Student: The target is an AAA ATPase from Bifidobacterium, possibly a single domain of it.

Target sequence: MVHAPEIDGLSSMQKEYLLAMAQDDGPSSTGEIAKRLKRDAGYANVYRTQLIKEDVIYSPAWGQVDFKLPYMRNPIVTLHRR

Starting nanobody sequence: QVQLVEYGGGSVQAGGYLRLSCVASGSVSRILVTGWYRQAPGKERELVASISSGGRTNYADSVKGRFTISRDNAKNTVYLQMNSLKPEDTAVYYCAAEALGDVIKYYWGQGTQVTVSS

Here is the predicted structure of the unmutated complex.
């Protein structure tokens, strides 16, 4: 069984990072994610690092991130907390 | 914390081939992506090829079909096989790595010159 990361334990900015990634149909450019968040690249990189450490996302290529588990791209799953 | 050393640069005639090597040492288990960049005089540095820790490869359009990136995990070495070289491939080639630390960190080798004469 693949480990499913706990979405409810993520901070608001970590969730916003994932929502920005979910706008893409595949891997996301880290530079474009920073633009979508309206944050500088260094600030956004803190959340990229945290999400990689939590095994929520990974780096498929230089300057790219993608969801570790494809079902997490669904915004209902990512925002599921109501 | 990660050191990268390039080998294999040099001069060749158009149509020739070279193989570049990038040997990594230090905290190599933290490397997420290793890649090759190049910078020609007066131009911006551009990504040539990358290989992720999981083995996924990516190539710039200008080198697809001519260059191949590969990795030997036992030697902590990433290779760039460059075939059918053209004068426009002339550049300094840099090995680079994205690695996990307190934040994502970027490491660069010193670069190796590749010169392709017509």
């Amino acid at each position: 069984m693949v480990h499913a990361p706990e979405i409810d334990g993520l901070s608001s900015m970590q969730k916003e990072y994932l929502l920005a990634m979910a706008q893409d149909d595949g891997p996301s450019s880290t530079g474009e994610i920073a633009k979508r968040l309206k944050r500088d690249a260094g600030y956004a990189n803190v959340y990229r690092t945290q999400l990689i450490k939590e095994d929520v996302i990974y780096s498929p290529a230089w300057g790219q991130v993608d969801f570790k588990l494809p079902y997490m791209r669904n915004p209902i799953v990512t925002l599921h907390r109501r | 914390q990660v050191q990268l050393v390039e080998y294999g640069g040099g001069s060749v005639q158009a149509g020739g081939y070279l193989r570049l090597s990038c040997v990594a040492s230090g905290s190599v288990s933290r490397i997420l992506v290793t890649g090759w960049y190049r910078q020609a005089p007066g131009k911006e540095r551009e990504l040539v090829a990358s290989i992720s820790s999981g083995g996924r490869t990516n190539y710039a359009d200008s080198v697809k079909g001519r260059f191949t990136i590969s990795r030997d995990n036992a030697k902590n070495t990433v290779y760039l096989q460059m075939n059918s070289l053209k004068p426009e491939d002339t550049a300094v080639y840099y090995c680079a790595a994205e690695a996990l630390g307190d934040v994502i960190k970027y490491y660069w080798g010193q670069g190796t010159q590749v010169t392709v004469s017509s």

Tutor: None of these binders has been made or tested; every structure and binding effect is a prediction.

Student: Numbering each chain sequentially, take V33D in the binder's CDR1, where Val33 rests against the target's Ser59, Ala61 and Trp62. Is this variant predicted to be a poorer binder than the starting one?

Tutor: Yes, much poorer, and no reliable complex emerges. Valine's shape probably suits this spot, and a carboxylate would be costly to bury there.

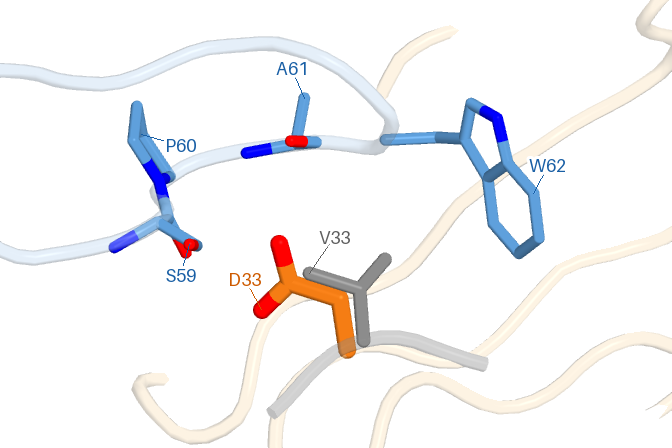
V33D beside target Ser59, Pro60, Ala61 and Trp62, with the old side chain gray, the new one orange and target residues blue. The close-ups each come from a single predicted structure, whose polar contacts are dashed; only those that persist from model to model count as bonds in the text.

Student: In CDR2, Ser52 lies against the target's Pro60. Is S52T predicted to bind more tightly or more loosely?

Tutor: More loosely, with an uncertain placement. Threonine keeps the hydroxyl but adds a methyl, for which there may be little room.

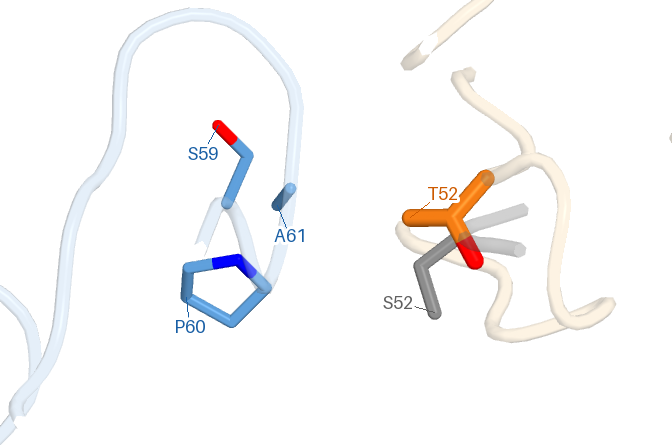
S52T with target Ser59, Pro60 and Ala61.

Student: Say we put L100K into CDR3, where Leu100 contacts Ile52 and Lys53 on a target helix. Predicted gain, loss or no real change?

Tutor: A large loss, leaving no dependable binding mode. Leucine likely supplies a hydrophobic partner for Ile52, whereas lysine brings a positive charge toward Lys53.

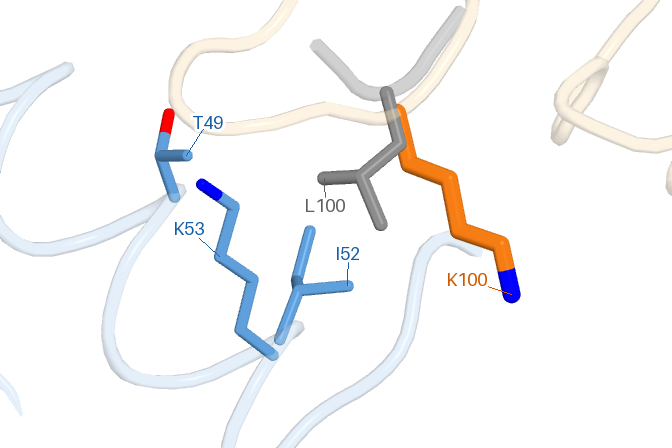
L100K with target Thr49, Ile52 and Lys53.

Student: Arg56 in CDR2 hydrogen-bonds to the target's Tyr58 and leans on Pro60. Does R56I help or hurt in the predictions?

Tutor: It helps, so this variant becomes the parent sequence. The hydrogen bond goes, and Ile56 lies against both Tyr58 and Pro60. Those two rings seem to favor a compact hydrocarbon over a long, flexible, charged chain.

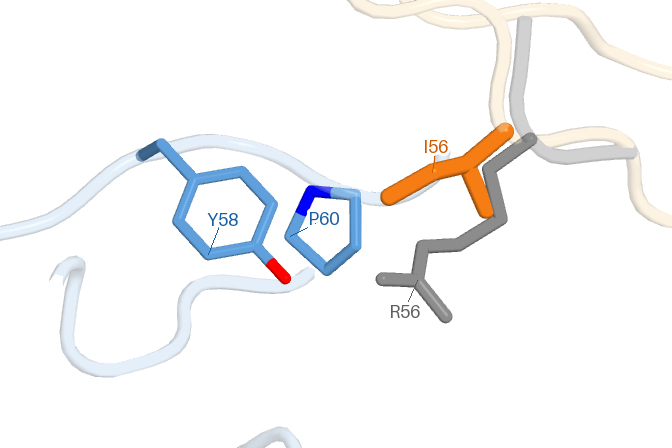
R56I with target Tyr58 and Pro60.

Student: Glu98 in CDR3 forms a salt bridge with the target's Arg48, hydrogen-bonds to the Gly63 backbone and touches Trp62. Is E98I expected to bind more poorly than the parent sequence?

Tutor: Yes, far more poorly, and the complex is no longer well defined. Isoleucine's side chain can make neither polar interaction, which probably explains the loss.

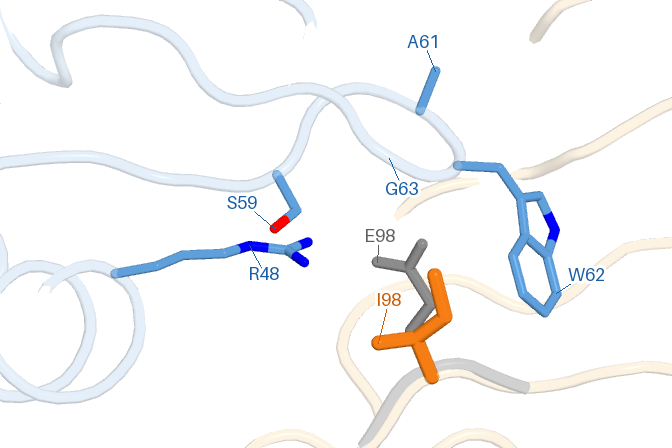
E98I with target Arg48, Trp62 and Gly63.

Student: Ile104 in CDR3 sits against the target's Arg48 and Thr49, and its backbone hydrogen-bonds to Asn45 and Thr49. Is I104P modelled as tighter or looser?

Tutor: Much looser, with no trustworthy placement. Proline lacks a backbone NH and restricts the loop's shape, so it likely disrupts that hydrogen bonding as well as the side-chain fit.

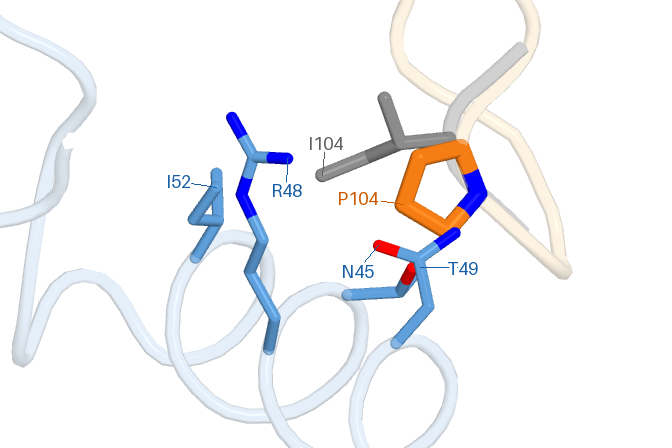
I104P with target Asn45, Arg48 and Thr49.

Student: Suppose we make G101D in CDR3, where the Gly101 backbone hydrogen-bonds to the target's Lys53. What happens to predicted binding?

Tutor: No real change, and the edit is not kept. Asp101 only grazes Lys53, but the binder's Asp102 picks up a backbone hydrogen bond to it, and Glu98 gains a hydrogen bond to the target's Ser59. The loop appears to trade contacts evenly.

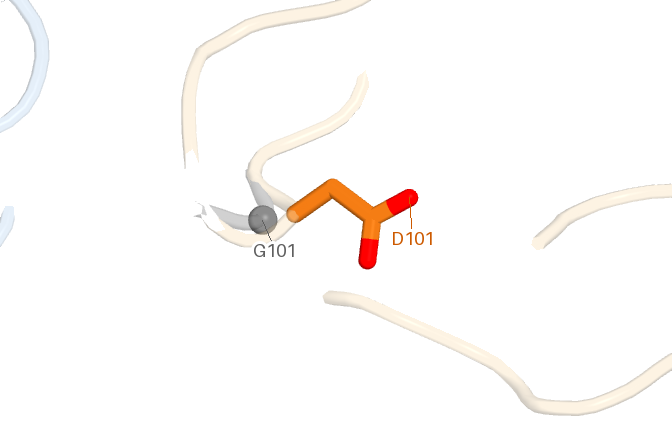
G101D, with no target residue close enough to be drawn.

Student: In the parent sequence, Leu100 contacts the target's Thr49, Ile52 and Lys53. Does L100Q help or hurt?

Tutor: It hurts predicted binding badly, and no convincing complex forms. Glutamine is uncharged, so repulsion alone cannot explain both edits here. The likelier common cause is losing leucine's hydrophobic fit.

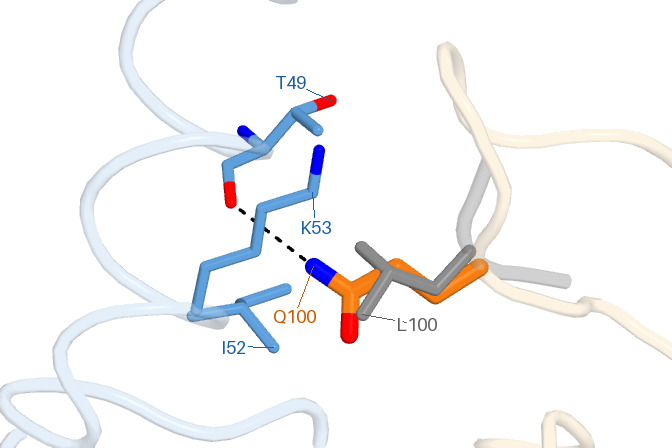
L100Q with target Thr49, Ile52 and Lys53.

Student: Ser50 in CDR2 only brushes the target's Ala61 and Trp62. Is S50R a poorer binder in the predictions?

Tutor: Yes, by a wide margin, with its position on the target unresolved. A long, charged side chain probably cannot fit where serine sits.

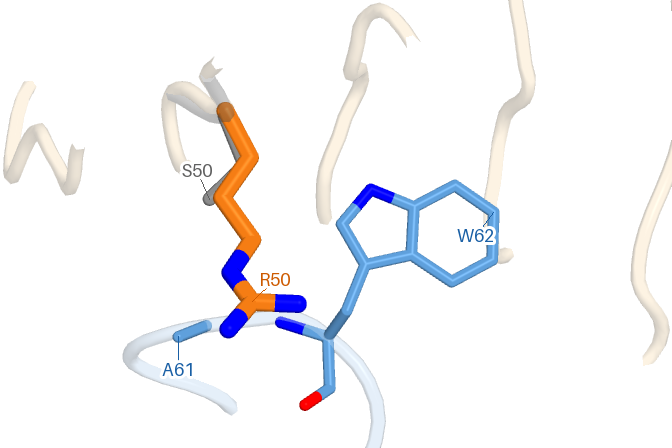
S50R with target Ala61 and Trp62.

Student: Asp102 in CDR3 has only glancing contact with the target's Thr49 and Lys53. Is D102A predicted to be tighter or looser?

Tutor: Neither; its computed affinity about matches that of the parent sequence, which stays. Ala102 skims the same residues, suggesting that the carboxylate contributes little despite the nearby lysine.

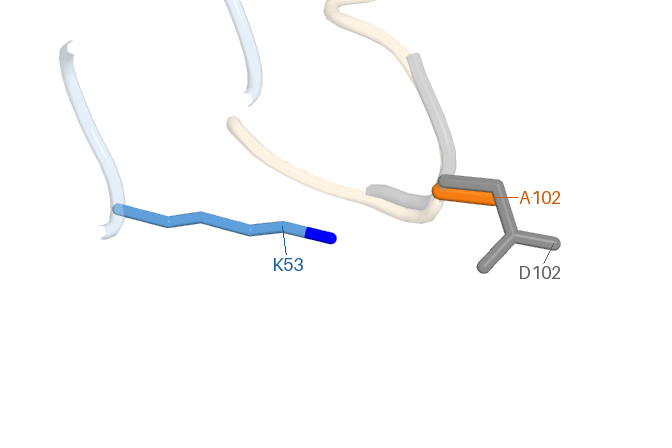
D102A with target Lys53.

Student: Say we try V33I, at the valine resting on the target's Ser59, Ala61 and Trp62. Expected gain, loss or no real change?

Tutor: A large loss, without a credible bound arrangement. Isoleucine is hydrophobic and just one carbon larger. Taken with the aspartate result, this suggests a snug site that needs valine's size as well as its chemistry.

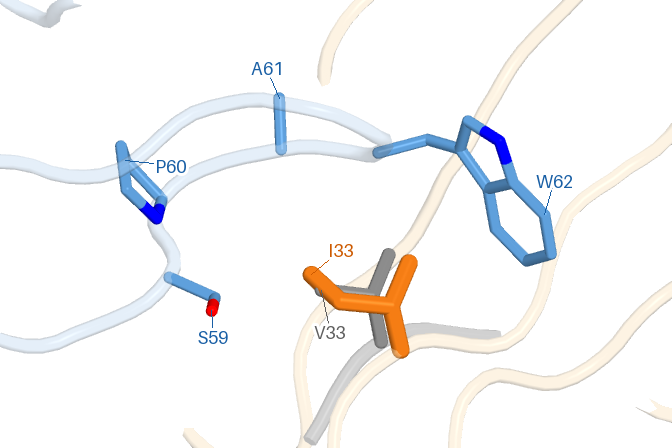
V33I with target Ser59, Pro60, Ala61 and Trp62.

Student: Tyr106 in CDR3 hydrogen-bonds to the target's Arg48 and lies against Trp62. Does Y106E help or hurt predicted binding?

Tutor: It helps greatly, and joins R56I in the parent sequence. Glu106 still contacts Trp62 but loses the hydrogen bond, so the contacts do not explain the gain. A negative charge near Arg48 may be favorable, though no new salt bridge appears.

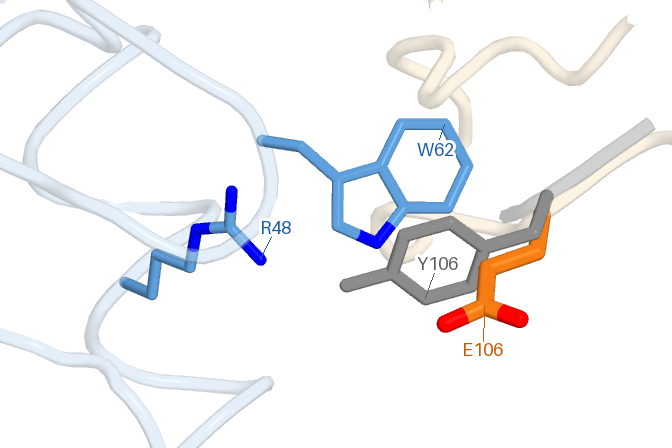
Y106E with target Arg48 and Trp62.

Student: Ala96 in CDR3 also sits against the target's Trp62. Is A96Y computed to be a poorer binder than the parent sequence?

Tutor: Yes, far poorer. The nanobody docks differently, with Tyr96 against the target's Met13. The large ring probably takes up space that Trp62 needs.

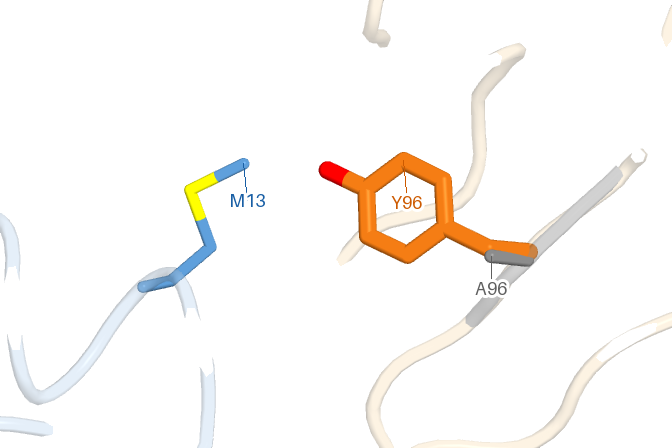
A96Y with target Met13.

Student: Back at Ser50, with its faint contact to the target's Ala61 and Trp62, is S50Y expected to be tighter or looser?

Tutor: Much looser, and the docking is unreliable. Tyrosine is neutral and fares badly like arginine, which points to bulk as the shared problem.

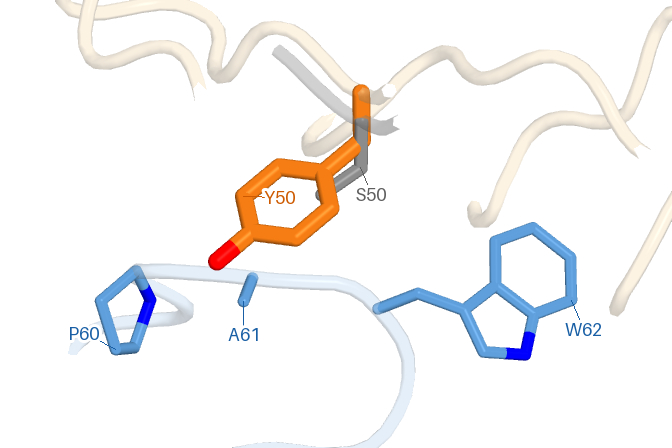
S50Y with target Pro60, Ala61 and Trp62.

Student: Suppose we introduce G35A in CDR1, where Gly35 scarcely reaches the target's Trp62. Is a gain, a loss or no real change predicted?

Tutor: A gain, and the parent sequence takes it on alongside R56I/Y106E. Ala35 now sits firmly against Trp62. Its methyl likely fills a small gap beside the ring, and may also steady the binder's backbone.

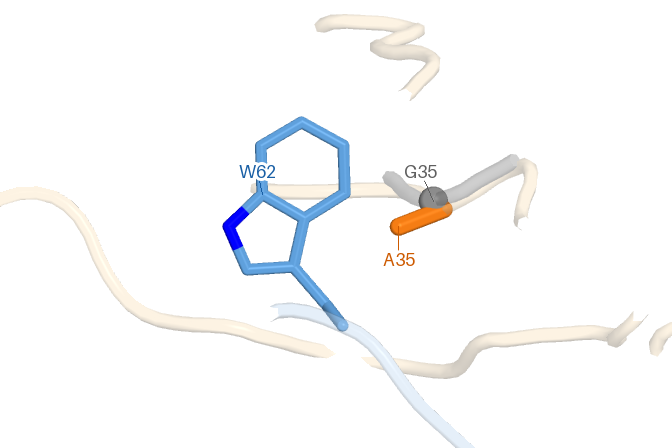
G35A with target Trp62.

Student: Glu98 pairs with the target's Arg48, bonds to the Gly63 backbone and touches Trp62. Does E98K help or hurt?

Tutor: It hurts severely in the predictions, leaving no settled complex. Lysine puts a positive charge by Arg48, but neutral isoleucine also does badly, so losing the carboxylate is probably enough.

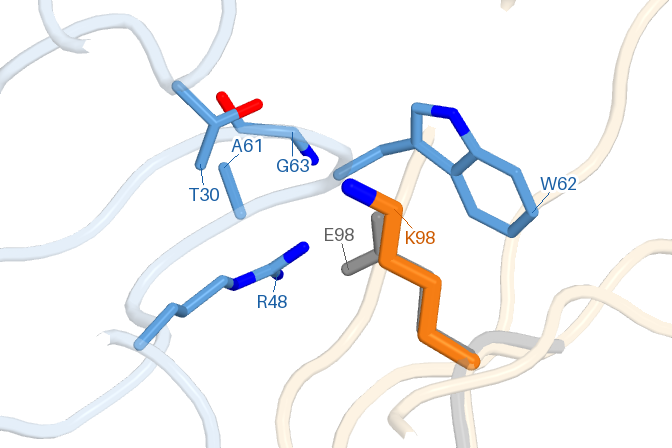
E98K with target Arg48, Trp62 and Gly63.

Student: And S50V, at the serine that lightly touches the target's Ala61 and Trp62? Is it modelled as a poorer binder?

Tutor: Yes, much poorer, with no clear way of docking. Even valine may be too big, or serine's hydroxyl may matter; all three replacements add bulk and give up that small polar side chain. Slight contact evidently need not mean spare room.

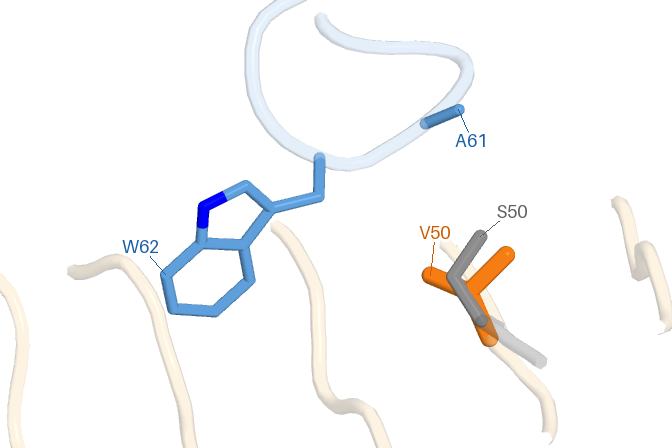
S50V with target Ala61 and Trp62.

Student: Which design is best overall?

Tutor: The one carrying G35A/R56I/Y106E. It is predicted to bind far better than the starting nanobody, through a confidently modelled interface.

Final sequence: QVQLVEYGGGSVQAGGYLRLSCVASGSVSRILVTAWYRQAPGKERELVASISSGGITNYADSVKGRFTISRDNAKNTVYLQMNSLKPEDTAVYYCAAEALGDVIKEYWGQGTQVTVSS

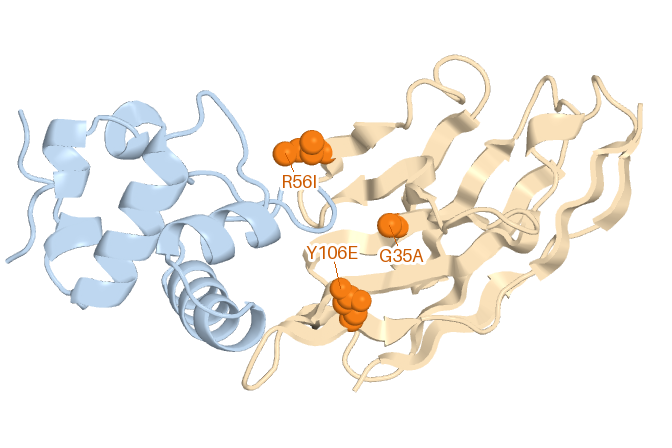
The final complex, with the target pale blue, the binder pale orange and the side chains changed by G35A/R56I/Y106E as orange spheres.

Student: So what does this target want from a binder?

Tutor: The predictions favor a close-fitting pocket for the target's Trp62. The binder lines it with Val33, Ala35, Ala96, Glu98 and Glu106, plus framework Leu47, Trp108 and Tyr37, which also supplies a hydrogen bond. Small side chains suit positions 33, 35 and 96. Along the same target loop, the binder does best with serine at 50 and 52 and hydrophobic Ile56 against Tyr58 and Pro60.

Near the target's Arg48, the predictions favor acidic residues: Glu98 for its salt bridge, and glutamate over tyrosine at 106, for less certain reasons. On the helix, they favor hydrophobic Leu100 against the target's Ile52, and Ile104 with its backbone free to bond to Asn45 and Thr49. Binder positions 101 and 102 each tolerate the edit tried, without benefit.

They argue against extra bulk at binder positions 33, 50, 52 and 96, aspartate at 33, polar side chains at 100, proline at 104 and losing the carboxylate at 98.